Interviewer: The target is an IclR family transcriptional regulator from Burkholderiaceae, and the site is a mostly helical patch with some strand and loop. The binder is a nanobody, numbered sequentially rather than by an antibody scheme.

The target sequence is: MEFMVKKSTDNKAPSEERADDARSGIQVIRRAVTVLRMLAGRGQNGLSLGEIAAGVNLPRSTVQRIVGALEEEGMAAQAMSGGFCLGPTVGVLARGMGADPVDAFHSEMTELHATLNESVILNTIADGRVLVLEVLSSTKPLRVVLPKVLEVDLLTSAPGKAILAILAEDVREAAIAAAGSPFDRTDLLAELEETRRAGYAIEEDVPYEGISALAIALPMAGKPYAITVALPTGRFAAERAVIADALLASAATLARRLSGMRN

The starting nanobody is: QVQLVESGGGLVQPGGRLRLSCAASGFAFFLYDMQWYRQSPGTERELVAAISNGGDDIDYGDSVKGRFTISRDNAKTTVYLEMNSLKPEDTATYYCSATRFSSEYWGRGTQVTVSS

Here is the predicted structure of the unmutated complex.
Amino acid sequence: MEFMVKKSTDNKAPSEERADDARSGIQVIRRAVTVLRMLAGRGQNGLSLGEIAAGVNLPRSTVQRIVGALEEEGMAAQAMSGGFCLGPTVGVLARGMGADPVDAFHSEMTELHATLNESVILNTIADGRVLVLEVLSSTKPLRVVLPKVLEVDLLTSAPGKAILAILAEDVREAAIAAAGSPFDRTDLLAELEETRRAGYAIEEDVPYEGISALAIALPMAGKPYAITVALPTGRFAAERAVIADALLASAATLARRLSGMRN
Amino acid sequence: QVQLVESGGGLVQPGGRLRLSCAASGFAFFLYDMQWYRQSPGTERELVAAISNGGDDIDYGDSVKGRFTISRDNAKTTVYLEMNSLKPEDTATYYCSATRFSSEYWGRGTQVTVSS
């Protein structure tokens, strides 16, 4: 199966002219999405206007107008504990996405988590970044804990490299261009080939010092996903072989199961 | 580093049999679908047989159905082609390939010649 091939709206290199031409309407949309991402990361506990303003580095009055507009459309709501959380329209829009990747990968993620007791993460890519879609956190005292919808670096992270390794060349190159970060092309392509050979990608202390991870990638419904196992670097050397074996077994199982979902 | 090495080709009489092997190394073999292709001079490479990574989906080219059998042994990282009732039109260079998503690996091929 091949991922849908199309040119990203980010195919044009960002320019100072394009940044300057970002009218307040376009910038307001970017700001609103940033607010929605913050609300999603906090869950039902909510964020105050002050917390949101600090996060987006804008005056409180500006944030109040953005949040008010989002609330008017049902995209934000007041939380029971105070502050603001995601509103019900987000759920309505999510149903339009089709097959739910969290449901599709859930049983395998749960089995990995139960077997390994390390944090298990579902990832995808968008706009040159790796998104966190779901996290099953380890119960160990020293563990990796990540909020949902956290963005992670595409070119250095295990899930980013795992996804890039399965993409068709034109789709891969578009994703790399959208990431826009400096990289050594020879080193990256060598890492991706090793990822294809091994069936999984690794990260060690990069992009986050103290965190190491292994990841596999599979397509579902024409979109790429990754399952990542993340752990503190201090136990990486002792656990990597067992984690790699578990992930490779999951890759084989998921390939068979997900092929019936139009792969 | 990735290697697919075909063996078992040779000269055989019409009606004879051969068993081709493709020894794989340097990659996670059990994740890959495996294929046999063949090519005669002046023709395009054609699919002979394919087997999924789990071994449960198998496909054959129309001209070899009932005569050839593909199988795989994941423990030995090897794929096989059992060729029976060989005909002169089966004369070709036979290639092993491994595919997974956008990845594709090829062997160098082994010659099969069916001649009286």
């Amino acid at each position: 199966m091949e991922f849908m091939v199309k040119k990203s709206t980010d195919n044009k290199a960002p320019s100072e002219e394009r940044a300057d031409d970002a009218r307040s309407g376009i910038q307001v949309i970017r700001r609103a999405v940033t607010v929605l991402r913050m609300l999603a990361g906090r869950g039902q506990n909510g964020l105050s206007l002050g917390e949101i303003a600090a996060g987006v580095n804008l005056p409180r009055s500006t944030v109040q107008r953005i949040v008010g507009a989002l609330e008017e459309e049902g995209m934000a709501a007041q939380a029971m504990s105070g502050g603001f959380c995601l509103g019900p329209t987000v759920g309505v829009l999510a149903r339009g996405m089709g097959a739910d990747p969290v449901d599709a990968f859930h049983s395998e993620m749960t089995e990995l988590h139960a077997t390994l007791n390390e944090s298990v993460i579902l990832n995808t890519i968008a706009d040159g970044r790796v998104l966190v879609l779901e996290v099953l956190s380890s119960t160990k005292p020293l563990r990796v804990v990540l909020p949902k919808v956290l963005e992670v670096d595409l070119l250095t992270s295990a899930p980013g490299k795992a996804i890039l390794a399965i993409l068709a060349e034109d789709v891969r190159e578009a994703a790399i261009a959208a990431a826009g970060s400096p990289f050594d092309r020879t080193d990256l392509l060598a890492e991706l080939e090793e990822t294809r050979r091994a069936g999984y990608a690794i990260e060690e202390d990069v992009p986050y010092e103290g965190i190491s991870a292994l990841a596999i990638a599979l397509p579902m419904a024409g979109k790429p996903y990754a399952i990542t196992v993340a752990l503190p670097t201090g136990r990486f050397a002792a656990e990597r072989a067992v984690i790699a074996d578990a992930l490779l077994a999951s890759a084989a199982t998921l390939a068979r199961r997900l092929s019936g979902m139009r792969n | 580093q990735v290697q697919l090495v075909e063996s078992g080709g040779g000269l055989v009489q019409p009606g004879g049999r051969l068993r081709l092997s493709c020894a794989a190394s340097g990659f996670a073999f059990f994740l890959y679908d495996m294929q046999w292709y063949r090519q005669s001079p002046g023709t395009e490479r054609e699919l002979v047989a394919a087997i999924s990574n789990g071994g449960d989906d198998i496909d054959y080219g129309d001209s070899v159905k009932g005569r050839f059998t593909i199988s795989r042994d994941n423990a030995k990282t090897t794929v096989y082609l059992e060729m029976n009732s060989l005909k002169p039109e089966d004369t070709a260079t036979y290639y092993c390939s491994a595919t997974r998503f956008s990845s594709e690996y090829w062997g160098r091929g082994t010659q099969v010649t069916v001649s009286s």

How do they meet?

Designer: All structures and outcomes here are computed, not measured, and may be mistaken. The binder's Val2 and CDR1 residues 26 to 28 gather around target Arg197, while its Phe30 and Leu31 rest on the target helix bearing Leu248, Ala251 and Ala252. CDR3 reaches toward target Ile166.

Interviewer: Is Leu31Lys with Tyr105Asn worth synthesizing for tighter binding?

Designer: No, predicted binding is far worse, with no reliable pose. Binder Leu31 packs against target Ala251 and Ala252, and Tyr105 in CDR3 hydrogen-bonds to target Glu193. A charge may suit that nonpolar patch poorly, but either substitution could be responsible.

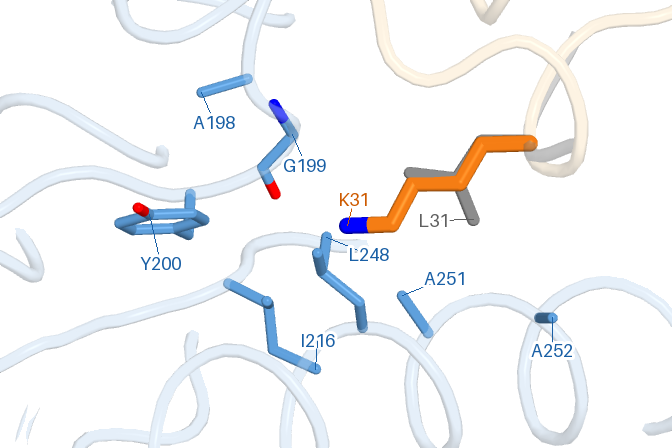
Leu31Lys is overlaid on the earlier pose, with the old side chain gray, the new one orange, and target residues, including Leu248, Ala251 and Ala252, blue. Here and below, any dashes link polar atoms that lie close in one sampled model; a bond that most other predictions lack is treated as absent in the text.

Interviewer: I need something at least as good as the incumbent, our best design so far. Does Ser102Gly clear that bar?

Designer: No, it is predicted to fall short. This CDR3 serine hydrogen-bonds to the backbone of target Ile166 and Leu167, whereas glycine makes no lasting contact. A new bond from binder Ser103 to target Glu193 apparently cannot compensate.

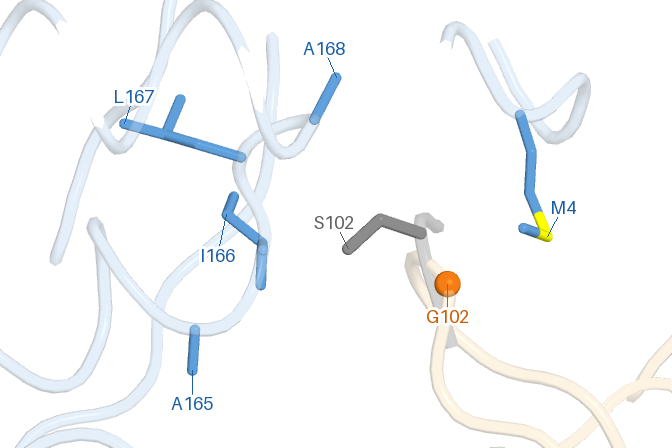
Ser102Gly is shown beside target Ala165, Ile166 and Leu167.

Interviewer: True or false: Phe30Ile weakens binding.

Designer: False, predicted binding strengthens, and this becomes the incumbent. Isoleucine covers the same target residues, Leu248 and Ala252, perhaps fitting the helix better than a ring does. Binder Leu31 gains contact with target Gly199, and binder Arg100 bonds to the backbone of target Ala217, although the hydrogen bonds to target Leu167 and Glu193 disappear.

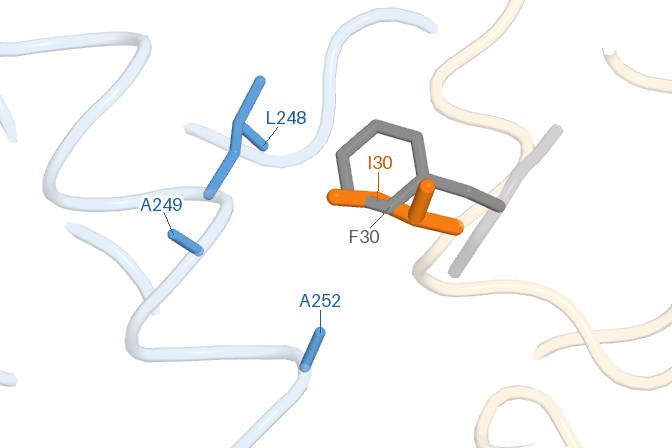
Phe30Ile is shown with target Leu248, Ala249 and Ala252.

Interviewer: Is Phe27Ile worth making for a tighter grip?

Designer: No, it is expected to bind worse. The CDR1 phenylalanine lies against target Arg197, which isoleucine only grazes. A flat ring probably suits arginine's extended side chain better. Binder Tyr105 regains its bond to target Glu193, but the incumbent stays.

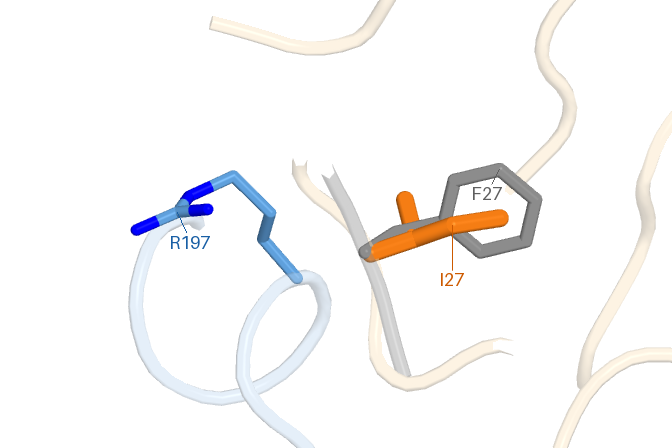
Phe27Ile is shown next to target Arg197.

Interviewer: Does Ile30Thr with Asp56Ile at least match the incumbent?

Designer: No, it falls far short in the prediction, and its placement is uncertain. Threonine brings a hydroxyl where binder Ile30 meets nonpolar target Leu248 and Ala252, which may be costly. Asp56 in CDR2 only brushes target Arg256, but its share of the loss cannot be separated.

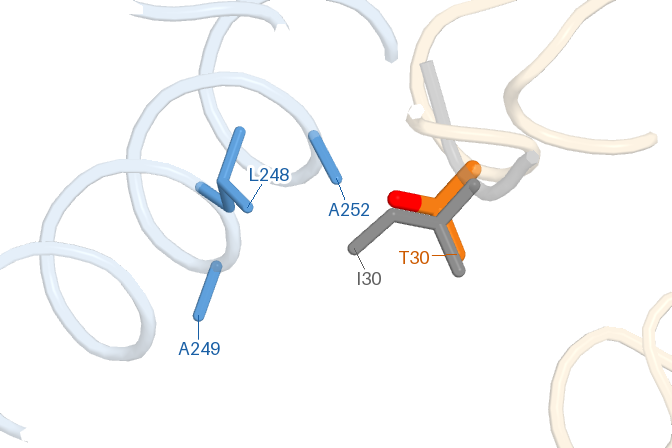
Ile30Thr is shown with target Leu248, Ala249 and Ala252.

Interviewer: True or false: Tyr32Gln makes a weaker binder.

Designer: True, modelled binding is much weaker. The CDR1 tyrosine hydrogen-bonds to the backbone of target Arg196. Glutamine can form hydrogen bonds too, yet no convincing pose emerges, suggesting that a polar group alone is insufficient.

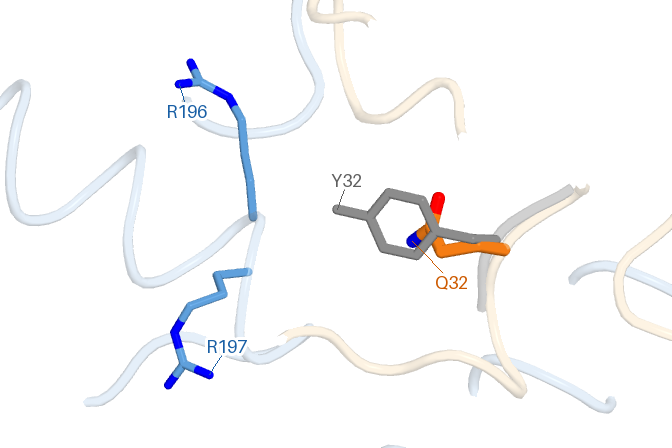
Tyr32Gln is overlaid on the earlier pose beside target Arg196 and Arg197.

Interviewer: Would Tyr32Trp be worth synthesizing to gain affinity?

Designer: Probably not; predicted binding is about unchanged, so tyrosine stays. Tryptophan hardly contacts target Arg196 and loses the hydrogen bond there, while binder Arg100 loses its bond to target Ala217. Taken with glutamine, this suggests aromatic bulk matters more here than the bond.

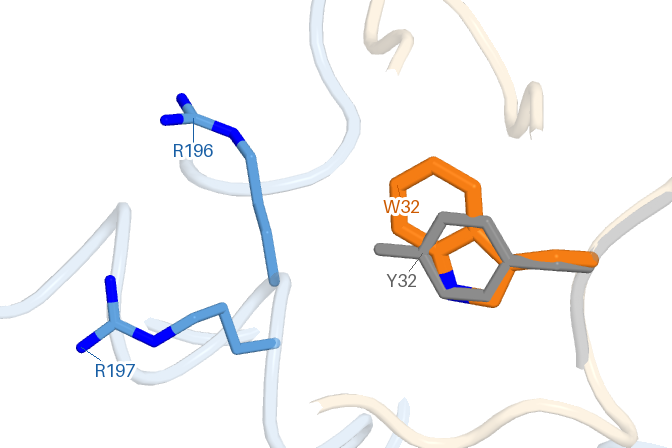
Tyr32Trp is shown beside target Arg196 and Arg197.

Interviewer: Does Gly26Trp meet the incumbent's standard?

Designer: No, it is computed to be far worse, without a dependable pose. This CDR1 glycine bonds through its backbone to target Arg197. A large side chain may crowd the loop or disfavor the shape that bond requires.

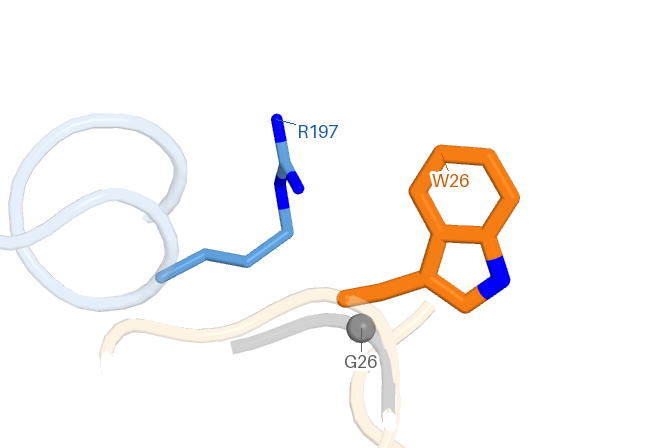
Gly26Trp is shown with target Arg197.

Interviewer: True or false: Arg100Tyr loosens binding.

Designer: False, it is predicted to tighten it, and it carries forward. This CDR3 position trades a hydrogen bond to the backbone of target Ala217 for packing against target Ile166 and Arg196. Binder Ser102 and Ser103 both gain hydrogen bonds to that arginine, and Ser103 also packs against it. The ring may help seat the whole loop.

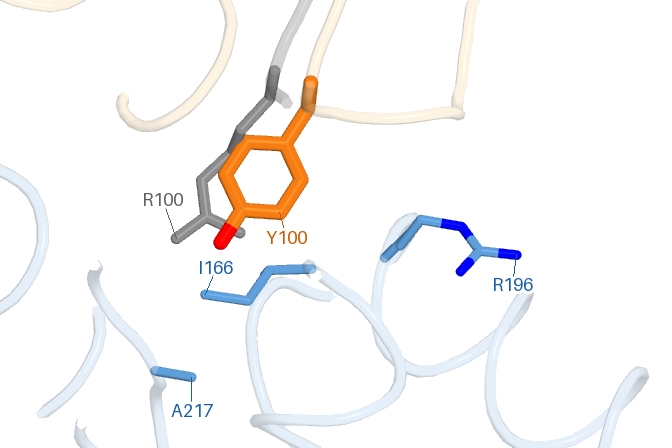
Arg100Tyr is shown among target Ile166, Arg196 and Ala217.

Interviewer: If I want tighter binding, should I make Tyr100Met?

Designer: No, expect much worse binding. Methionine keeps target Ile166 but exchanges Arg196 for Leu218, and the nanobody shifts. Binder Ala28 and Phe101 find new contacts, while Val2, Gly26 and Phe27 all lose hold of target Arg197. One CDR3 substitution can thus disturb CDR1's grip.

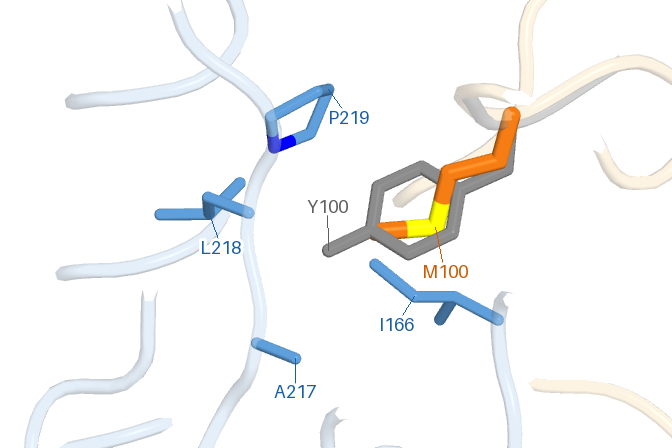
Tyr100Met is shown near target Ile166, Leu218 and Pro219, with the old binder overlaid on the new pose.

Interviewer: Does Phe101Tyr with Ser103Ala clear the incumbent's bar?

Designer: Yes, it surpasses it in the prediction, and both CDR3 substitutions are kept. Binder residue 101 retains target Ile166 but loses Pro219, and residue 103 still rests against target Arg196 without its hydrogen bond. These contacts don't explain the gain, and neither substitution can be credited alone.

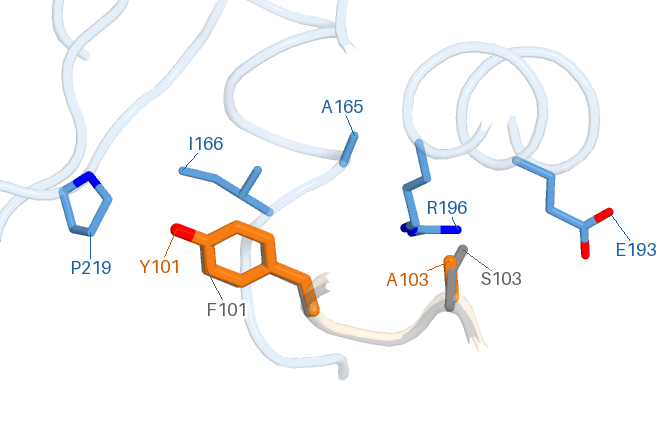
Phe101Tyr and Ser103Ala are shown with target Ile166, Arg196 and Pro219.

Interviewer: True or false: Ala28Leu costs affinity.

Designer: True, predicted affinity drops sharply, and no trustworthy pose remains. This CDR1 alanine forms a backbone-to-backbone hydrogen bond with target Arg197. Such a close approach probably leaves too little room for leucine.

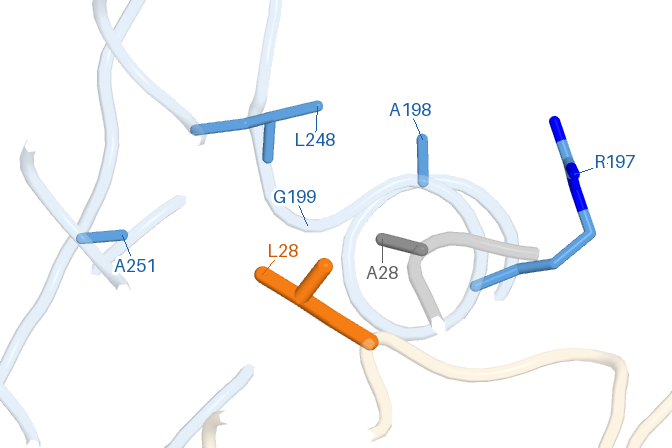
Ala28Leu is shown near target Arg197, Ala198 and Leu248.

Interviewer: Does Tyr100Gln merit synthesis as a tighter binder?

Designer: No, it is modelled to bind far worse. Tyrosine's packing against target Ile166 and Arg196 disappears, and glutamine finds no stable partner. Gains elsewhere, including a salt bridge from binder Asp33 to target Arg262, seem unable to replace the ring.

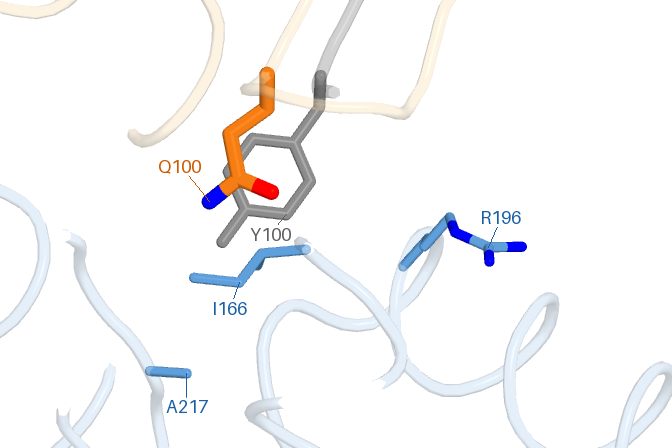
Tyr100Gln is shown among target Ile166, Arg196 and Ala217.

Interviewer: Is Tyr100Gly at least as good as the incumbent?

Designer: No, its predicted binding falls far below, with no well-defined pose. Glycine offers no side chain to target Ile166 and Arg196, and may also make CDR3 more flexible.

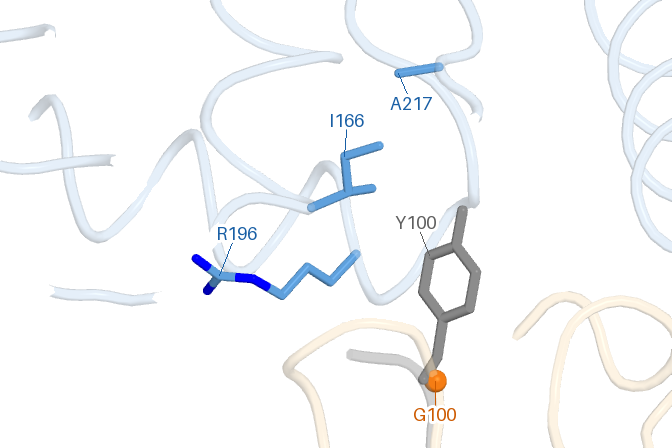
Tyr100Gly is overlaid on the earlier pose near target Ile166, Arg196 and Ala217.

Interviewer: True or false: Ile30Val with Tyr105Leu weakens the binder.

Designer: True, the predicted loss is large. The shorter valine keeps target Ala252 but loses Leu248, which binder Leu31 also stops touching. Binder Tyr105 only skims target Arg197, and leucine there has no consistent contact. Uncovering target Leu248 is a plausible cause, though the substitutions aren't tested separately.

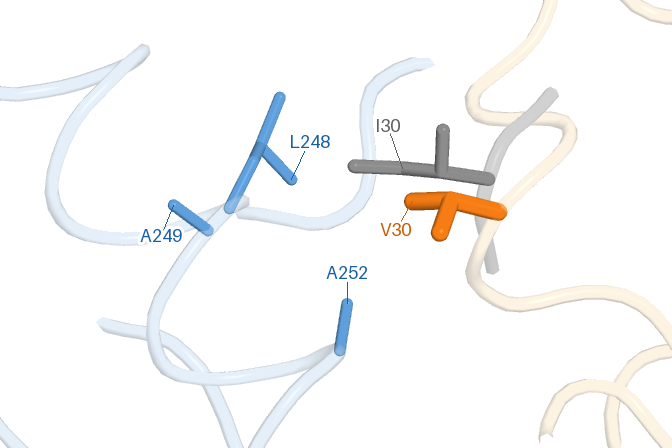
Ile30Val is shown with target Leu248, Ala249 and Ala252.

Interviewer: Which design is best overall?

Designer: The one carrying Phe30Ile, Arg100Tyr, Phe101Tyr and Ser103Ala. It is predicted to bind far better than the start, with a confidently modelled interface.

Its sequence is: QVQLVESGGGLVQPGGRLRLSCAASGFAFILYDMQWYRQSPGTERELVAAISNGGDDIDYGDSVKGRFTISRDNAKTTVYLEMNSLKPEDTATYYCSATYYSAEYWGRGTQVTVSS

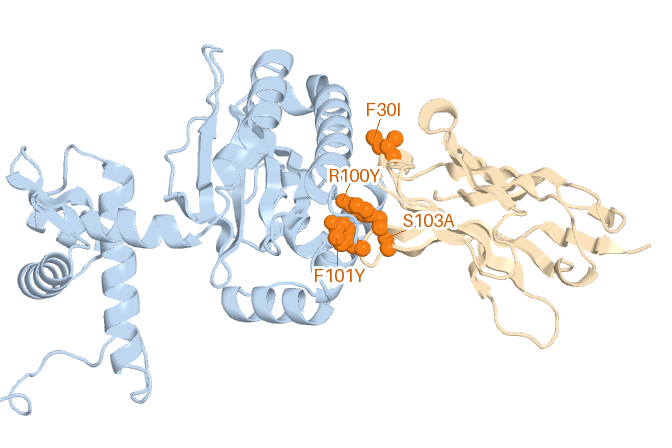
The final complex shows the target in pale blue and the binder in pale orange, with side chains that differ from the start as orange spheres.

Interviewer: So what does this target want from a binder?

Designer: Around target Arg197, the predictions favor small binder residues at 26 and 28, which bond through their backbones, and a ring at 27. They favor an aromatic at binder position 32, either tyrosine or tryptophan. The target helix from Leu248 to Ala252 appears to suit the binder's aliphatic Ile30 and Leu31.

In CDR3, they favor Tyr100 against target Ile166 and Arg196, a hydrogen-bonding serine at 102, and Tyr101 with Ala103 as a pair. They argue against bulk at binder positions 26 and 28, glycine at 102, and removing the rings at 27, 32 or 100. Shorter or polar side chains at 30 and a charge at 31 also look risky, though that evidence comes only from paired substitutions.